# Reading an antibody interface on a Transporter-associated domain-containing protein, one change at a time

The target is the Transporter-associated domain-containing protein from *Megamonas funiformis*.

Target sequence, possibly one domain of the full protein: MPSIDDEDEDPQIIERQDGTWLVDGLISIEEFKEKFDIEELPEEDRDHFHTLGGFVVSYLGHIPTASEHFVWDEFRFEVVDMDRVRVDKILITRIPAPEEPLE

Starting binder, an antibody Fv with VH written as H: and VL as L:, each numbered straight along its chain: VH: EVKLDETGGGLVQPGRPMKLSCVASGFTFEYARMNWVRQSPEKGLEWVAQIRVFKNSVETYYSDSVKGRFTISRDDSKSSVYLQMNNLRVEDMGIYYCTGLLNKRDYWGQGTSVTVSS VL: DVVMTQTPLSLPVSLGDQASISCRSSQSIVNSNGSTFLRWYLQKPGQSPKVLIYKVSKLASGVPDRFSGSGSGTDFTLKISRVEAEDLGVYFCSQRRKKPNTFGGGTKLEIK

In silico complex, binder last:
Amino acid sequence: MPSIDDEDEDPQIIERQDGTWLVDGLISIEEFKEKFDIEELPEEDRDHFHTLGGFVVSYLGHIPTASEHFVWDEFRFEVVDMDRVRVDKILITRIPAPEEPLE
Amino acid sequence: EVKLDETGGGLVQPGRPMKLSCVASGFTFEYARMNWVRQSPEKGLEWVAQIRVFKNSVETYYSDSVKGRFTISRDDSKSSVYLQMNNLRVEDMGIYYCTGLLNKRDYWGQGTSVTVSS
Amino acid sequence: DVVMTQTPLSLPVSLGDQASISCRSSQSIVNSNGSTFLRWYLQKPGQSPKVLIYKVSKLASGVPDRFSGSGSGTDFTLKISRVEAEDLGVYFCSQRRKKPNTFGGGTKLEIK
């Protein structure tokens, strides 16, 4: 008999075969930060967001459409899906952080 | 490899100015909150000032003990941070560290010594 | 300002001993998302401080697992399970939840 539950435990973060992560926009900031070993996100001290989807909107400065992305630190955040005006799914890719050139 | 190289310290008389410089490399300078932290035997470690950039906004913060006398600035094209210290006082003396905070990473330079004596 | 109080001020040990250092904040350093912005640093003689632990219990890169951090609310502890010679120096806790960011007064870990 197939189980009818488990969505609340697993679906918030799904690792894909290529090593990227599909993350629910409703994941709490603390849970997201624990998974990705992040201490503090940009502008978190302003208390404007409490979910990953909220962070994405705050960082972009507008309600995005699918395919919009940005890079911060060693992470690329891409909006994969919207639920009306809320960011529903975000693709997370870990990349090497850009290095500042020496002068 | 990450480096923060402070320069500009030395001996200065009370009431005079001094400018410290810090050149950073090995991390994404534009994402970092850059700070000056000083250390003295009397007060231990004290945060002095912070400068950060988010999008097109530059923000600076100062401890109350230096507000109005010190100015922090940055030049992203040179990956550099500066501390202009005006009207120096004896209680400002110590080792001044340039630090960079980028997410969980916390980088410190080796420090530059500031001696304020008449 | 948030006052960070460390005890003891001096902690003499023999190599191989366990060491424990306490840090207490005068008010909460937890943000609205539940993150606690407490760090531990080690400053060896003649060197700048280097971060050991961030977010109460997370080891910084390259820090051996004989170091551990714990605590909640306003009470925090750094432990070293087996002290080695390279661990000697002055340990500082710090908070950066509220400005000004503040540091504890330090705990000198030294040989008996």

Every structure and every shift in binding described here is a computer model's prediction, not a lab measurement.

## Round 1: H:F29N + L:Y54R + L:R96N

H:Phe29 sits in CDR-H1 with no steady target contact. L:Tyr54, a framework residue, hydrogen-bonds to target Asp37 and packs against Glu39. L:Arg96 in CDR-L3 forms salt bridges with target Glu39 and Glu40.

Applied to the starting design, the combination is predicted to disfavor binding strongly, so the starting design remains the running best. The model no longer places the complex with confidence, so there are no new contacts to interpret. Losing the L:Arg96 charge opposite two glutamates may contribute, but the three changes can't be separated here.

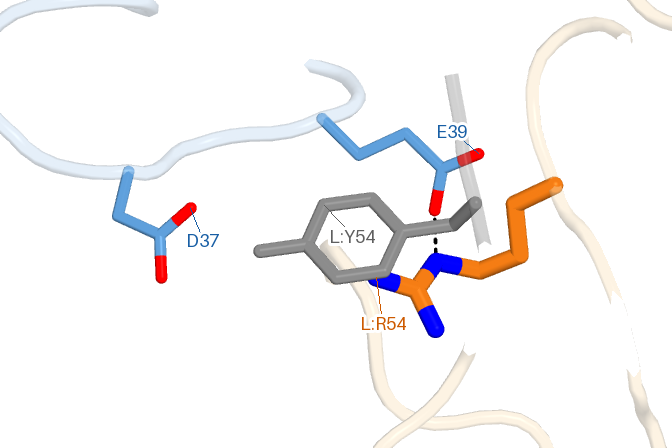
Close-up of L:Y54R with target Asp37 and Glu39; the old side chain is gray, the new one orange and the target's residues blue. Throughout, dashed lines are the polar contacts of just the one model drawn; a bond that most other predictions lack is treated as absent in the text.

## Round 2: H:K55L

H:Lys55 is in CDR-H2. Its side chain hydrogen-bonds to the backbone of target Ser58 and Tyr59, and it also packs on Tyr59.

Next to the running best, the H:K55L variant is predicted to bind the target far worse, and it is dropped. Leucine still packs on Tyr59, but the hydrogen bonds are gone. A likely reason is that a purely hydrophobic side chain can't replace that polar link to the backbone.

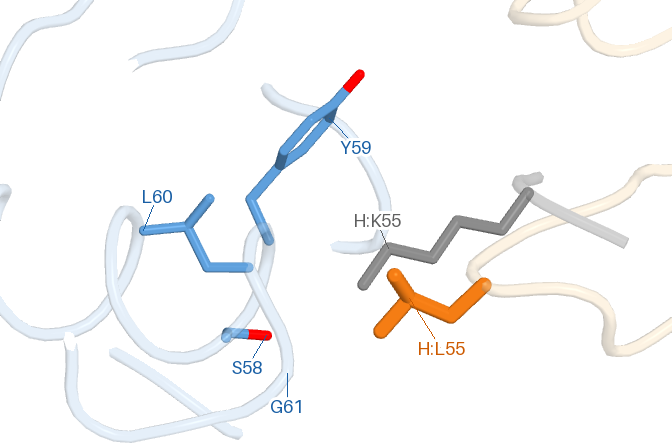
Close-up of H:K55L with target Ser58, Tyr59, Leu60 and Gly61.

## Round 3: H:Y31D + L:F37L + L:Y54F

H:Tyr31 in CDR-H1 hydrogen-bonds to the backbone of target Val71 and packs on Trp72 and Asp73. L:Phe37 in CDR-L1 packs on Glu39 and Glu40. L:Tyr54 makes the Asp37 and Glu39 contacts described in round 1.

The triple variant shows essentially unchanged predicted binding, and the running best stays as it was. H:Asp31 has no steady contact, L:Leu37 only grazes the two glutamates, and L:Phe54 keeps its packing on Asp37 and Glu39 without the hydrogen bond. Elsewhere, H:Asn103 gains packing on Asp73, which might offset some of the loss. The aromatic ring at L:54 seems able to work without its hydroxyl, at least in this company.

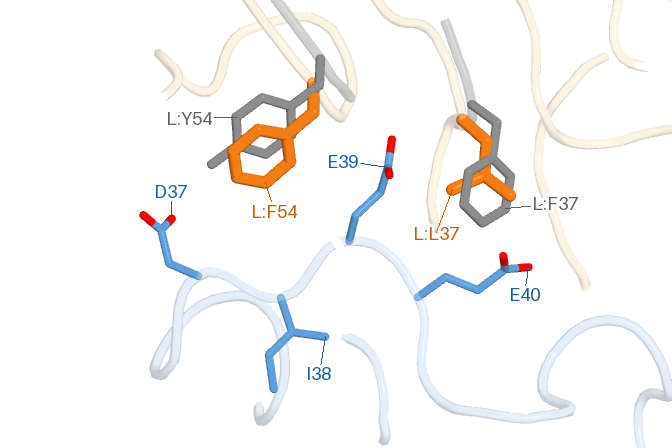
Close-up of L:Y54F and L:F37L with target Asp37, Ile38, Glu39 and Glu40.

## Round 4: H:R52Q + L:N33F + L:K58H

H:Arg52 in CDR-H2 forms a salt bridge with target Asp45, though it also sits near the like-charged Arg46. L:Asn33 in CDR-L1 packs on Ile29 and hydrogen-bonds to Glu44 and His50. L:Lys58 in CDR-L2 forms a salt bridge with Glu34.

Together, these changes render the binder less potent in the prediction, and they are not kept. H:Gln52 hydrogen-bonds to Glu43, L:Phe33 packs on Ile29, Glu44, Phe49 and His50, and L:His58 makes only marginal contact with Glu34 and Asp37. H:Arg33 also loses its salt bridge with Asp45, while H:Arg105 gains one with Glu74. The overall trade is charge and polarity for bulk, a plausible handicap against so acidic a surface.

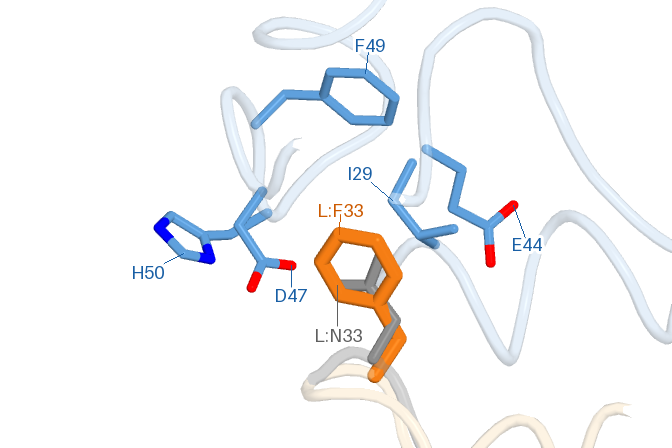
Close-up of L:N33F with target Ile29, Glu44, Asp47, Phe49 and His50.

## Round 5: H:R105Y

H:Arg105 in CDR-H3 forms a salt bridge with target Asp73.

Due to H:R105Y, the interaction is predicted to be essentially undisturbed, and the running best keeps its arginine. H:Tyr105 only skims Asp73 and Glu74. The salt bridge therefore looks like a minor contributor, perhaps because neighboring residues already hold this edge.

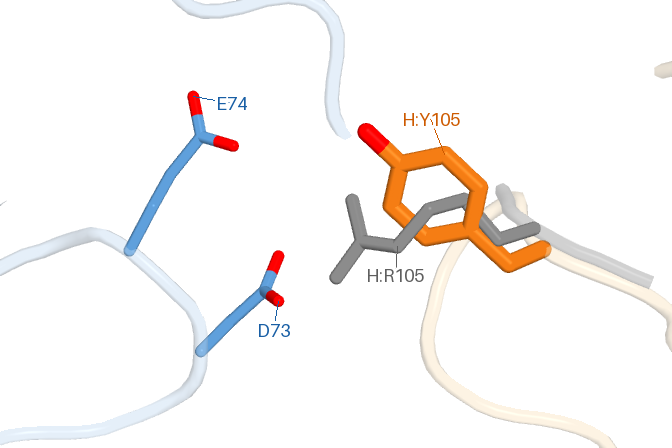
Close-up of H:R105Y with target Asp73 and Glu74.

## Round 6: H:N103L

H:Asn103, also in CDR-H3, packs on target Ile38 and Trp72. Its side chain hydrogen-bonds to the backbone of Glu39 and Glu40, and to Asp73.

Applied to the running best, H:N103L is predicted to disfavor binding strongly, and it is rejected. The model finds no trustworthy placement for the variant. Since this is a single change, the effect belongs to this position: leucine can't make any of asparagine's side-chain hydrogen bonds, which is the likeliest reason.

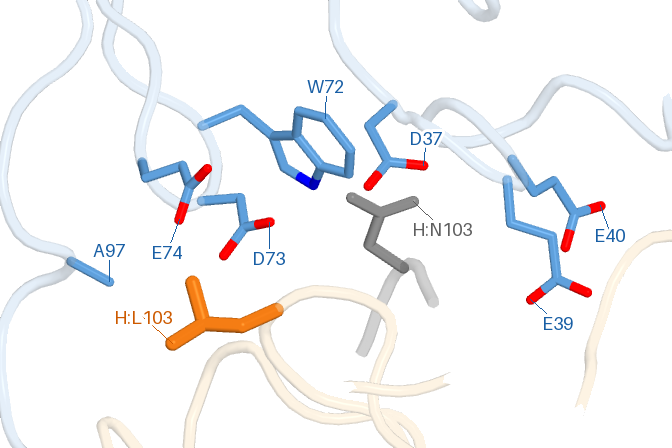
Close-up of H:N103L, laid onto the earlier design's pose, with target Asp37, Glu39, Glu40, Trp72, Asp73, Glu74 and Ala97.

## Round 7: H:R52Q

This change was part of round 4 and is now on its own. H:Arg52 has its salt bridge with target Asp45 and its like-charged neighbor, Arg46.

Next to the running best, the H:R52Q variant is predicted to bind the target about equally well, and the arginine stays. H:Gln52 makes only slight contact with Glu43 and Arg46, and H:Tyr31 loses its packing on Trp72. The gain from Asp45 may be partly cancelled by repulsion from Arg46. The result also suggests that round 4's drop came from the light-chain changes or from the combination, not from H:R52Q alone.

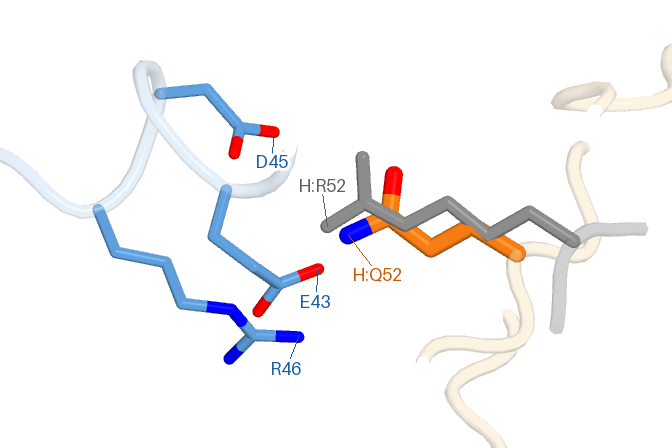
Close-up of H:R52Q with target Glu43, Asp45 and Arg46.

## Round 8: H:K55F

Back to H:Lys55, with its hydrogen bonds to the backbone of target Ser58 and Tyr59 and its packing on Tyr59.

The H:K55F variant shows greatly reduced predicted binding, and lysine is retained. No reliable pose comes out. As with leucine in round 2, the new side chain can't hydrogen-bond, and an aromatic ring next to Tyr59 evidently doesn't make up for it.

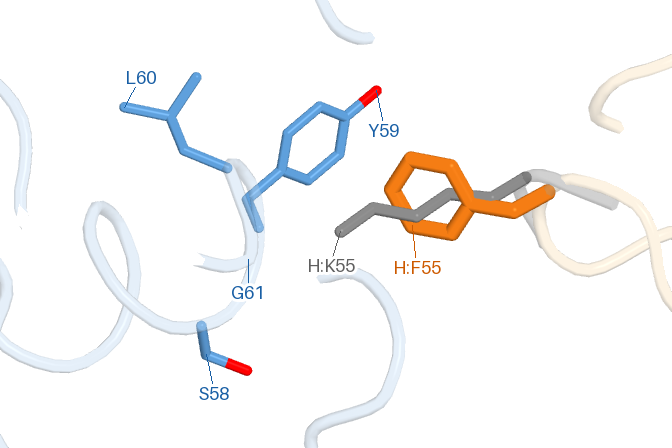
Close-up of H:K55F, laid onto the earlier design's pose, with target Ser58, Tyr59, Leu60 and Gly61.

## Round 9: H:T28V + H:K55E + L:S35G

H:Thr28 in CDR-H1 has no steady target contact. H:Lys55 is as before. L:Ser35 in CDR-L1 hydrogen-bonds to target Glu30 and Lys33.

The three changes render the binder less potent in the prediction, and none is kept. H:Val28 packs on Pro98, H:Glu55 has no steady contact, and L:Gly35 keeps only a hydrogen bond from its own backbone to Glu30. L:Arg97 picks up a salt bridge with Asp47, but L:Phe37 loses its packing on Glu39 and L:Lys55 its salt bridge with Glu34. Several polar links are gone, though the drop can't be pinned on one change.

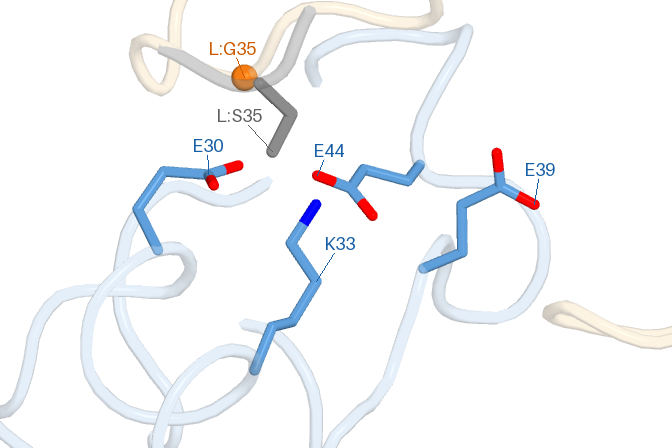
Close-up of L:S35G with target Glu30, Lys33, Glu39 and Glu44.

## Round 10: H:Y31Q

H:Tyr31 hydrogen-bonds to the backbone of target Val71 and packs on Trp72 and Asp73.

Due to H:Y31Q, the interaction is predicted to be reinforced, and this variant becomes the running best. H:Gln31 hydrogen-bonds to the backbone of both Val71 and Asp73 and still packs on Trp72. H:Asn103 gains packing on Asp73 but gives up its hydrogen bond to the backbone of Glu40. The extra backbone hydrogen bond is the probable benefit: a polar amide suits this strand edge.

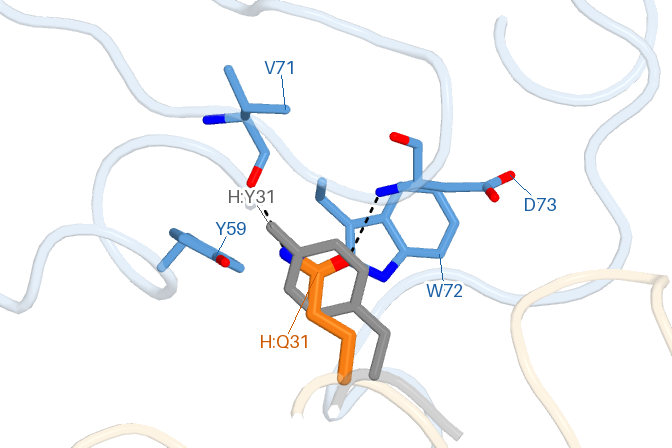
Close-up of H:Y31Q with target Tyr59, Val71, Trp72 and Asp73.

## Round 11: L:N33F + L:F37R + L:R96N

L:Asn33 packs on target Ile29 and hydrogen-bonds to Glu44, His50 and the backbone of Phe49. L:Phe37 packs on Glu39 and Glu40, and L:Arg96 forms salt bridges with the same pair.

Applied to the running best, the trio is predicted to disfavor binding, so H:Y31Q alone carries on. L:Phe33 packs on Ile29, Glu30 and Glu44 but loses the hydrogen bonds. L:Arg37 takes over salt bridges to Glu39 and Glu40, while L:Asn96 hardly reaches Glu39. Moving the positive charge from 96 to 37 evidently doesn't rescue the set, and the lost polar contacts at L:33 may be part of why.

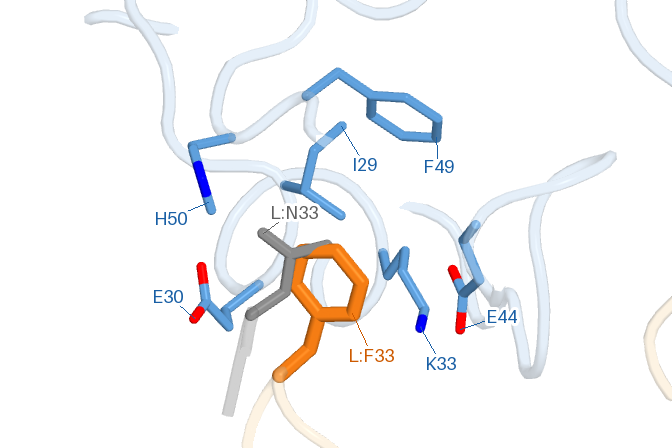
Close-up of L:N33F with target Ile29, Glu30, Lys33, Glu44, Phe49 and His50.

## Round 12: H:T28R + H:R33K + L:S35T

H:Thr28 has no steady contact. H:Arg33 in CDR-H1 forms salt bridges with target Glu40 and Asp45. L:Ser35 hydrogen-bonds to Glu30 and Lys33.

Next to the running best, the triple variant is predicted to bind the target better, and all three changes are carried forward with H:Gln31. H:Arg28 hydrogen-bonds to the backbone of Asp73 and packs on it, H:Lys33 keeps only the Glu40 salt bridge, and L:Thr35 keeps only the Lys33 hydrogen bond. H:Arg28 adds the clearest new contact, and its positive charge suits an acidic neighbor, but no variant isolates its share.

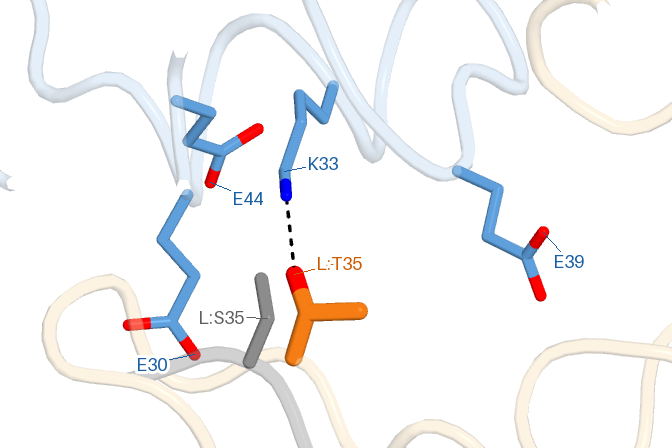
Close-up of L:S35T with target Glu30, Lys33, Glu39 and Glu44.

## Round 13: H:R52K + H:K55L + L:R96K

In the running best, H:Arg52 bridges target Glu43 and Asp45 near Arg46, H:Lys55 hydrogen-bonds to the backbone of Tyr59 and Leu60, and L:Arg96 bridges Glu39 and Glu40.

The variant shows essentially unchanged predicted binding, and the running best stands. H:Lys52 reproduces the arginine's contacts, as its matching charge would suggest. H:Leu55 only brushes residues 58 to 61, and L:Lys96 has no steady contact. Those losses don't show in the outcome, and the contacts don't say why.

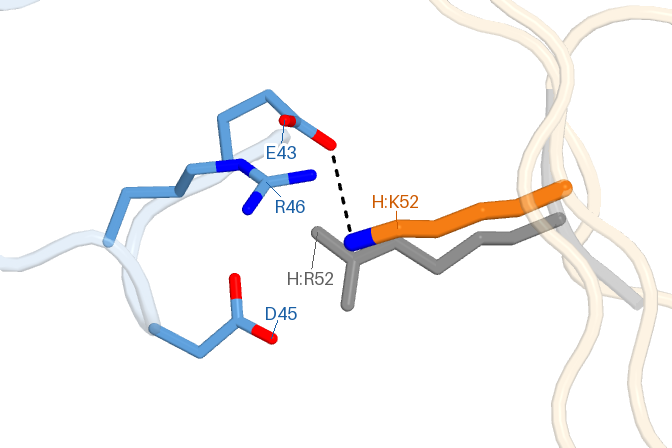
Close-up of H:R52K with target Glu43, Asp45 and Arg46.

## Round 14: H:G26A + H:R52S + H:K104N

H:Gly26 in CDR-H1 lightly touches target Pro98, Glu99 and Glu100. H:Arg52 has its Glu43 and Asp45 salt bridges. H:Lys104 in CDR-H3 forms one with Asp37.

The three changes render the binder less potent in the prediction, and they are set aside. H:Ala26 touches only Pro98, H:Ser52 reaches nothing steadily, and H:Asn104 hydrogen-bonds to the backbone of Asp37. Two positive charges facing acidic residues are lost at once, a reasonable but unisolated explanation.

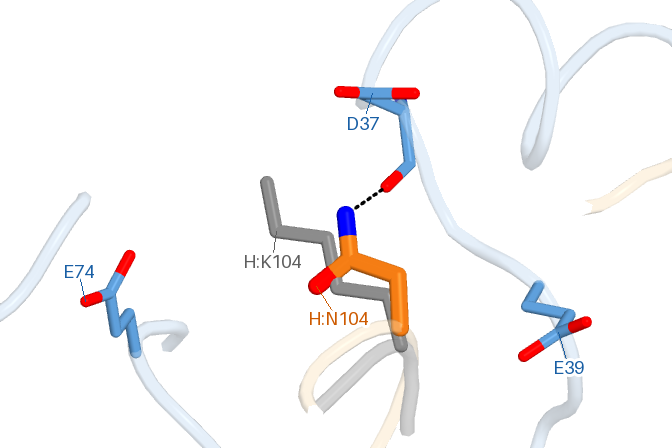
Close-up of H:K104N with target Asp37, Glu39 and Glu74.

## Round 15: H:K55S + L:N31L + L:N33R

H:Lys55 hydrogen-bonds to the backbone of target Tyr59 and Leu60. L:Asn31 in CDR-L1 hydrogen-bonds to Glu44, and L:Asn33 to Glu44 and His50 while packing on Ile29.

Due to this set, the interaction is predicted to be severely undermined, and the running best is unchanged. H:Ser55 makes only light contact, L:Leu31 packs on Asp45 and Asp47, and L:Arg33 packs on Glu30 and His50. L:Thr35, L:Phe37 and L:Tyr54 each lose a contact too. Placing a hydrophobic leucine among acidic residues is a likely part of the problem.

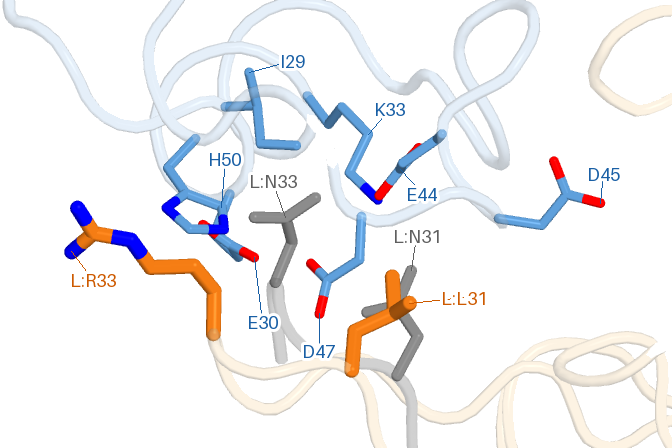
Close-up of L:N33R and L:N31L with target Ile29, Glu30, Lys33, Glu44, Asp45, Asp47 and His50.

## Round 16: H:R28S + H:F54L + L:F37Y

H:Arg28 hydrogen-bonds to the backbone of target Asp73 and packs on it. H:Phe54 in CDR-H2 packs on Glu43 and Tyr59, and L:Phe37 on Glu39 and Glu40.

Applied to the running best, the combination is predicted to disfavor binding, so all three residues stay. H:Ser28 has no steady contact, H:Leu54 shifts to Glu43 and Arg46, and L:Tyr37 packs only on Glu39. H:Arg52 also loses its Glu43 salt bridge. Loss of the aromatic contact with Tyr59 and of the arginine at H:28 could both matter.

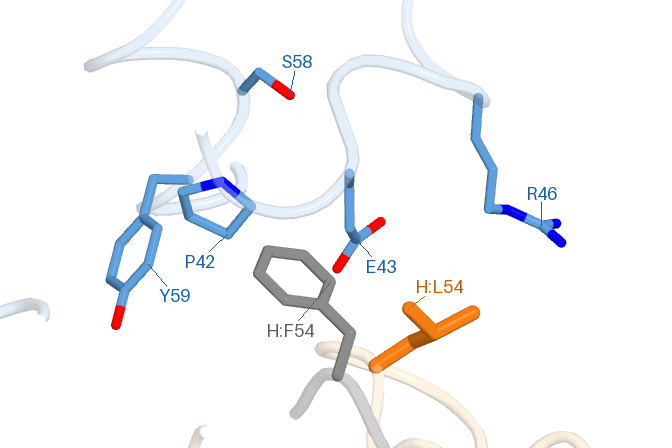
Close-up of H:F54L with target Pro42, Glu43, Arg46, Ser58 and Tyr59.

## Round 17: H:K55L

This is round 2's change in the newer background, where H:Lys55 hydrogen-bonds to the backbone of target Tyr59 and Leu60.

Next to the running best, the H:K55L variant is predicted to bind the target about equally well, so lysine remains. H:Leu55 only grazes Ser58 through Gly61. The improved design seems less dependent on this anchor, though the contacts don't show what compensates.

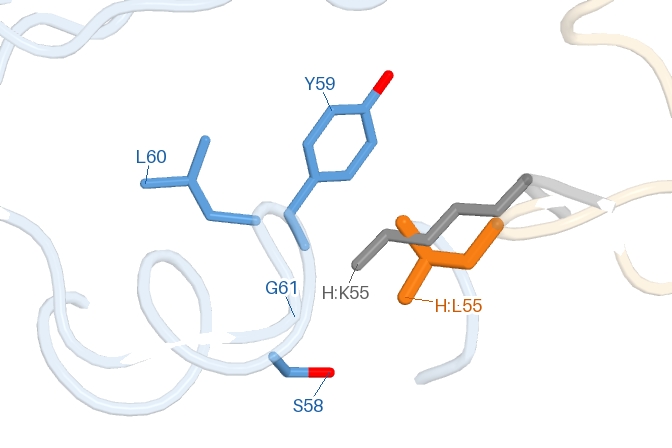
Close-up of H:K55L with target Ser58, Tyr59, Leu60 and Gly61.

## The final design

The overall best is the round 12 design, carrying H:T28R, H:Y31Q, H:R33K and L:S35T. It is predicted to bind far better than the start.

Final binder sequence: VH: EVKLDETGGGLVQPGRPMKLSCVASGFRFEQAKMNWVRQSPEKGLEWVAQIRVFKNSVETYYSDSVKGRFTISRDDSKSSVYLQMNNLRVEDMGIYYCTGLLNKRDYWGQGTSVTVSS VL: DVVMTQTPLSLPVSLGDQASISCRSSQSIVNSNGTTFLRWYLQKPGQSPKVLIYKVSKLASGVPDRFSGSGSGTDFTLKISRVEAEDLGVYFCSQRRKKPNTFGGGTKLEIK

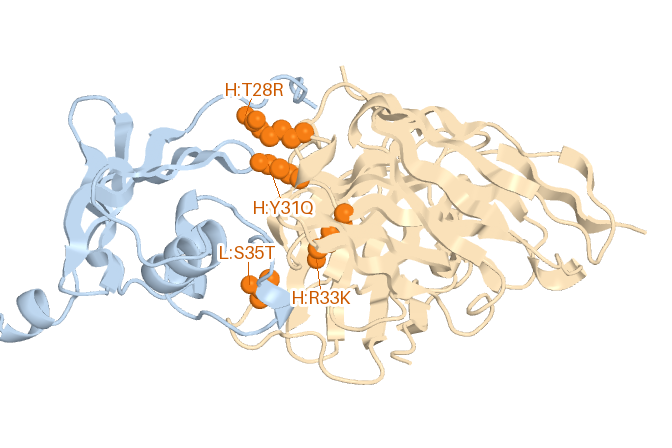
The whole final complex, with the target pale blue, the binder pale orange and the side chains that differ from the start shown as orange spheres.

## What this target wants from a binder

The predictions favor a polar, largely positive binding face, because the target presents many acidic residues. On the heavy chain, H:Asn103 has the clearest case: keep its hydrogen-bonding side chain and avoid leucine. Glutamine at H:31 is the one gain isolated to a single change. Arginine at H:28 and lysine at H:33 came in together with L:Thr35, so their credit is shared.

At H:52, a long side chain looks sufficient: lysine is tolerated in combination and glutamine alone, while serine appears only in a weaker set. H:Lys55 is the safe choice, but its importance depends on background, since leucine was very costly early and neutral later. H:Arg105 looks replaceable by tyrosine.

On the light chain, the predictions lean toward small polar residues at L:31 and L:33, since every set replacing them fared worse, though never in isolation. An aromatic at L:54 seems adequate. L:Arg96 faces two glutamates, yet lysine there was tolerated without steady contact, so its value is unsettled. The main things to avoid are greasy replacements for hydrogen-bonding residues and the loss of several positive charges at once.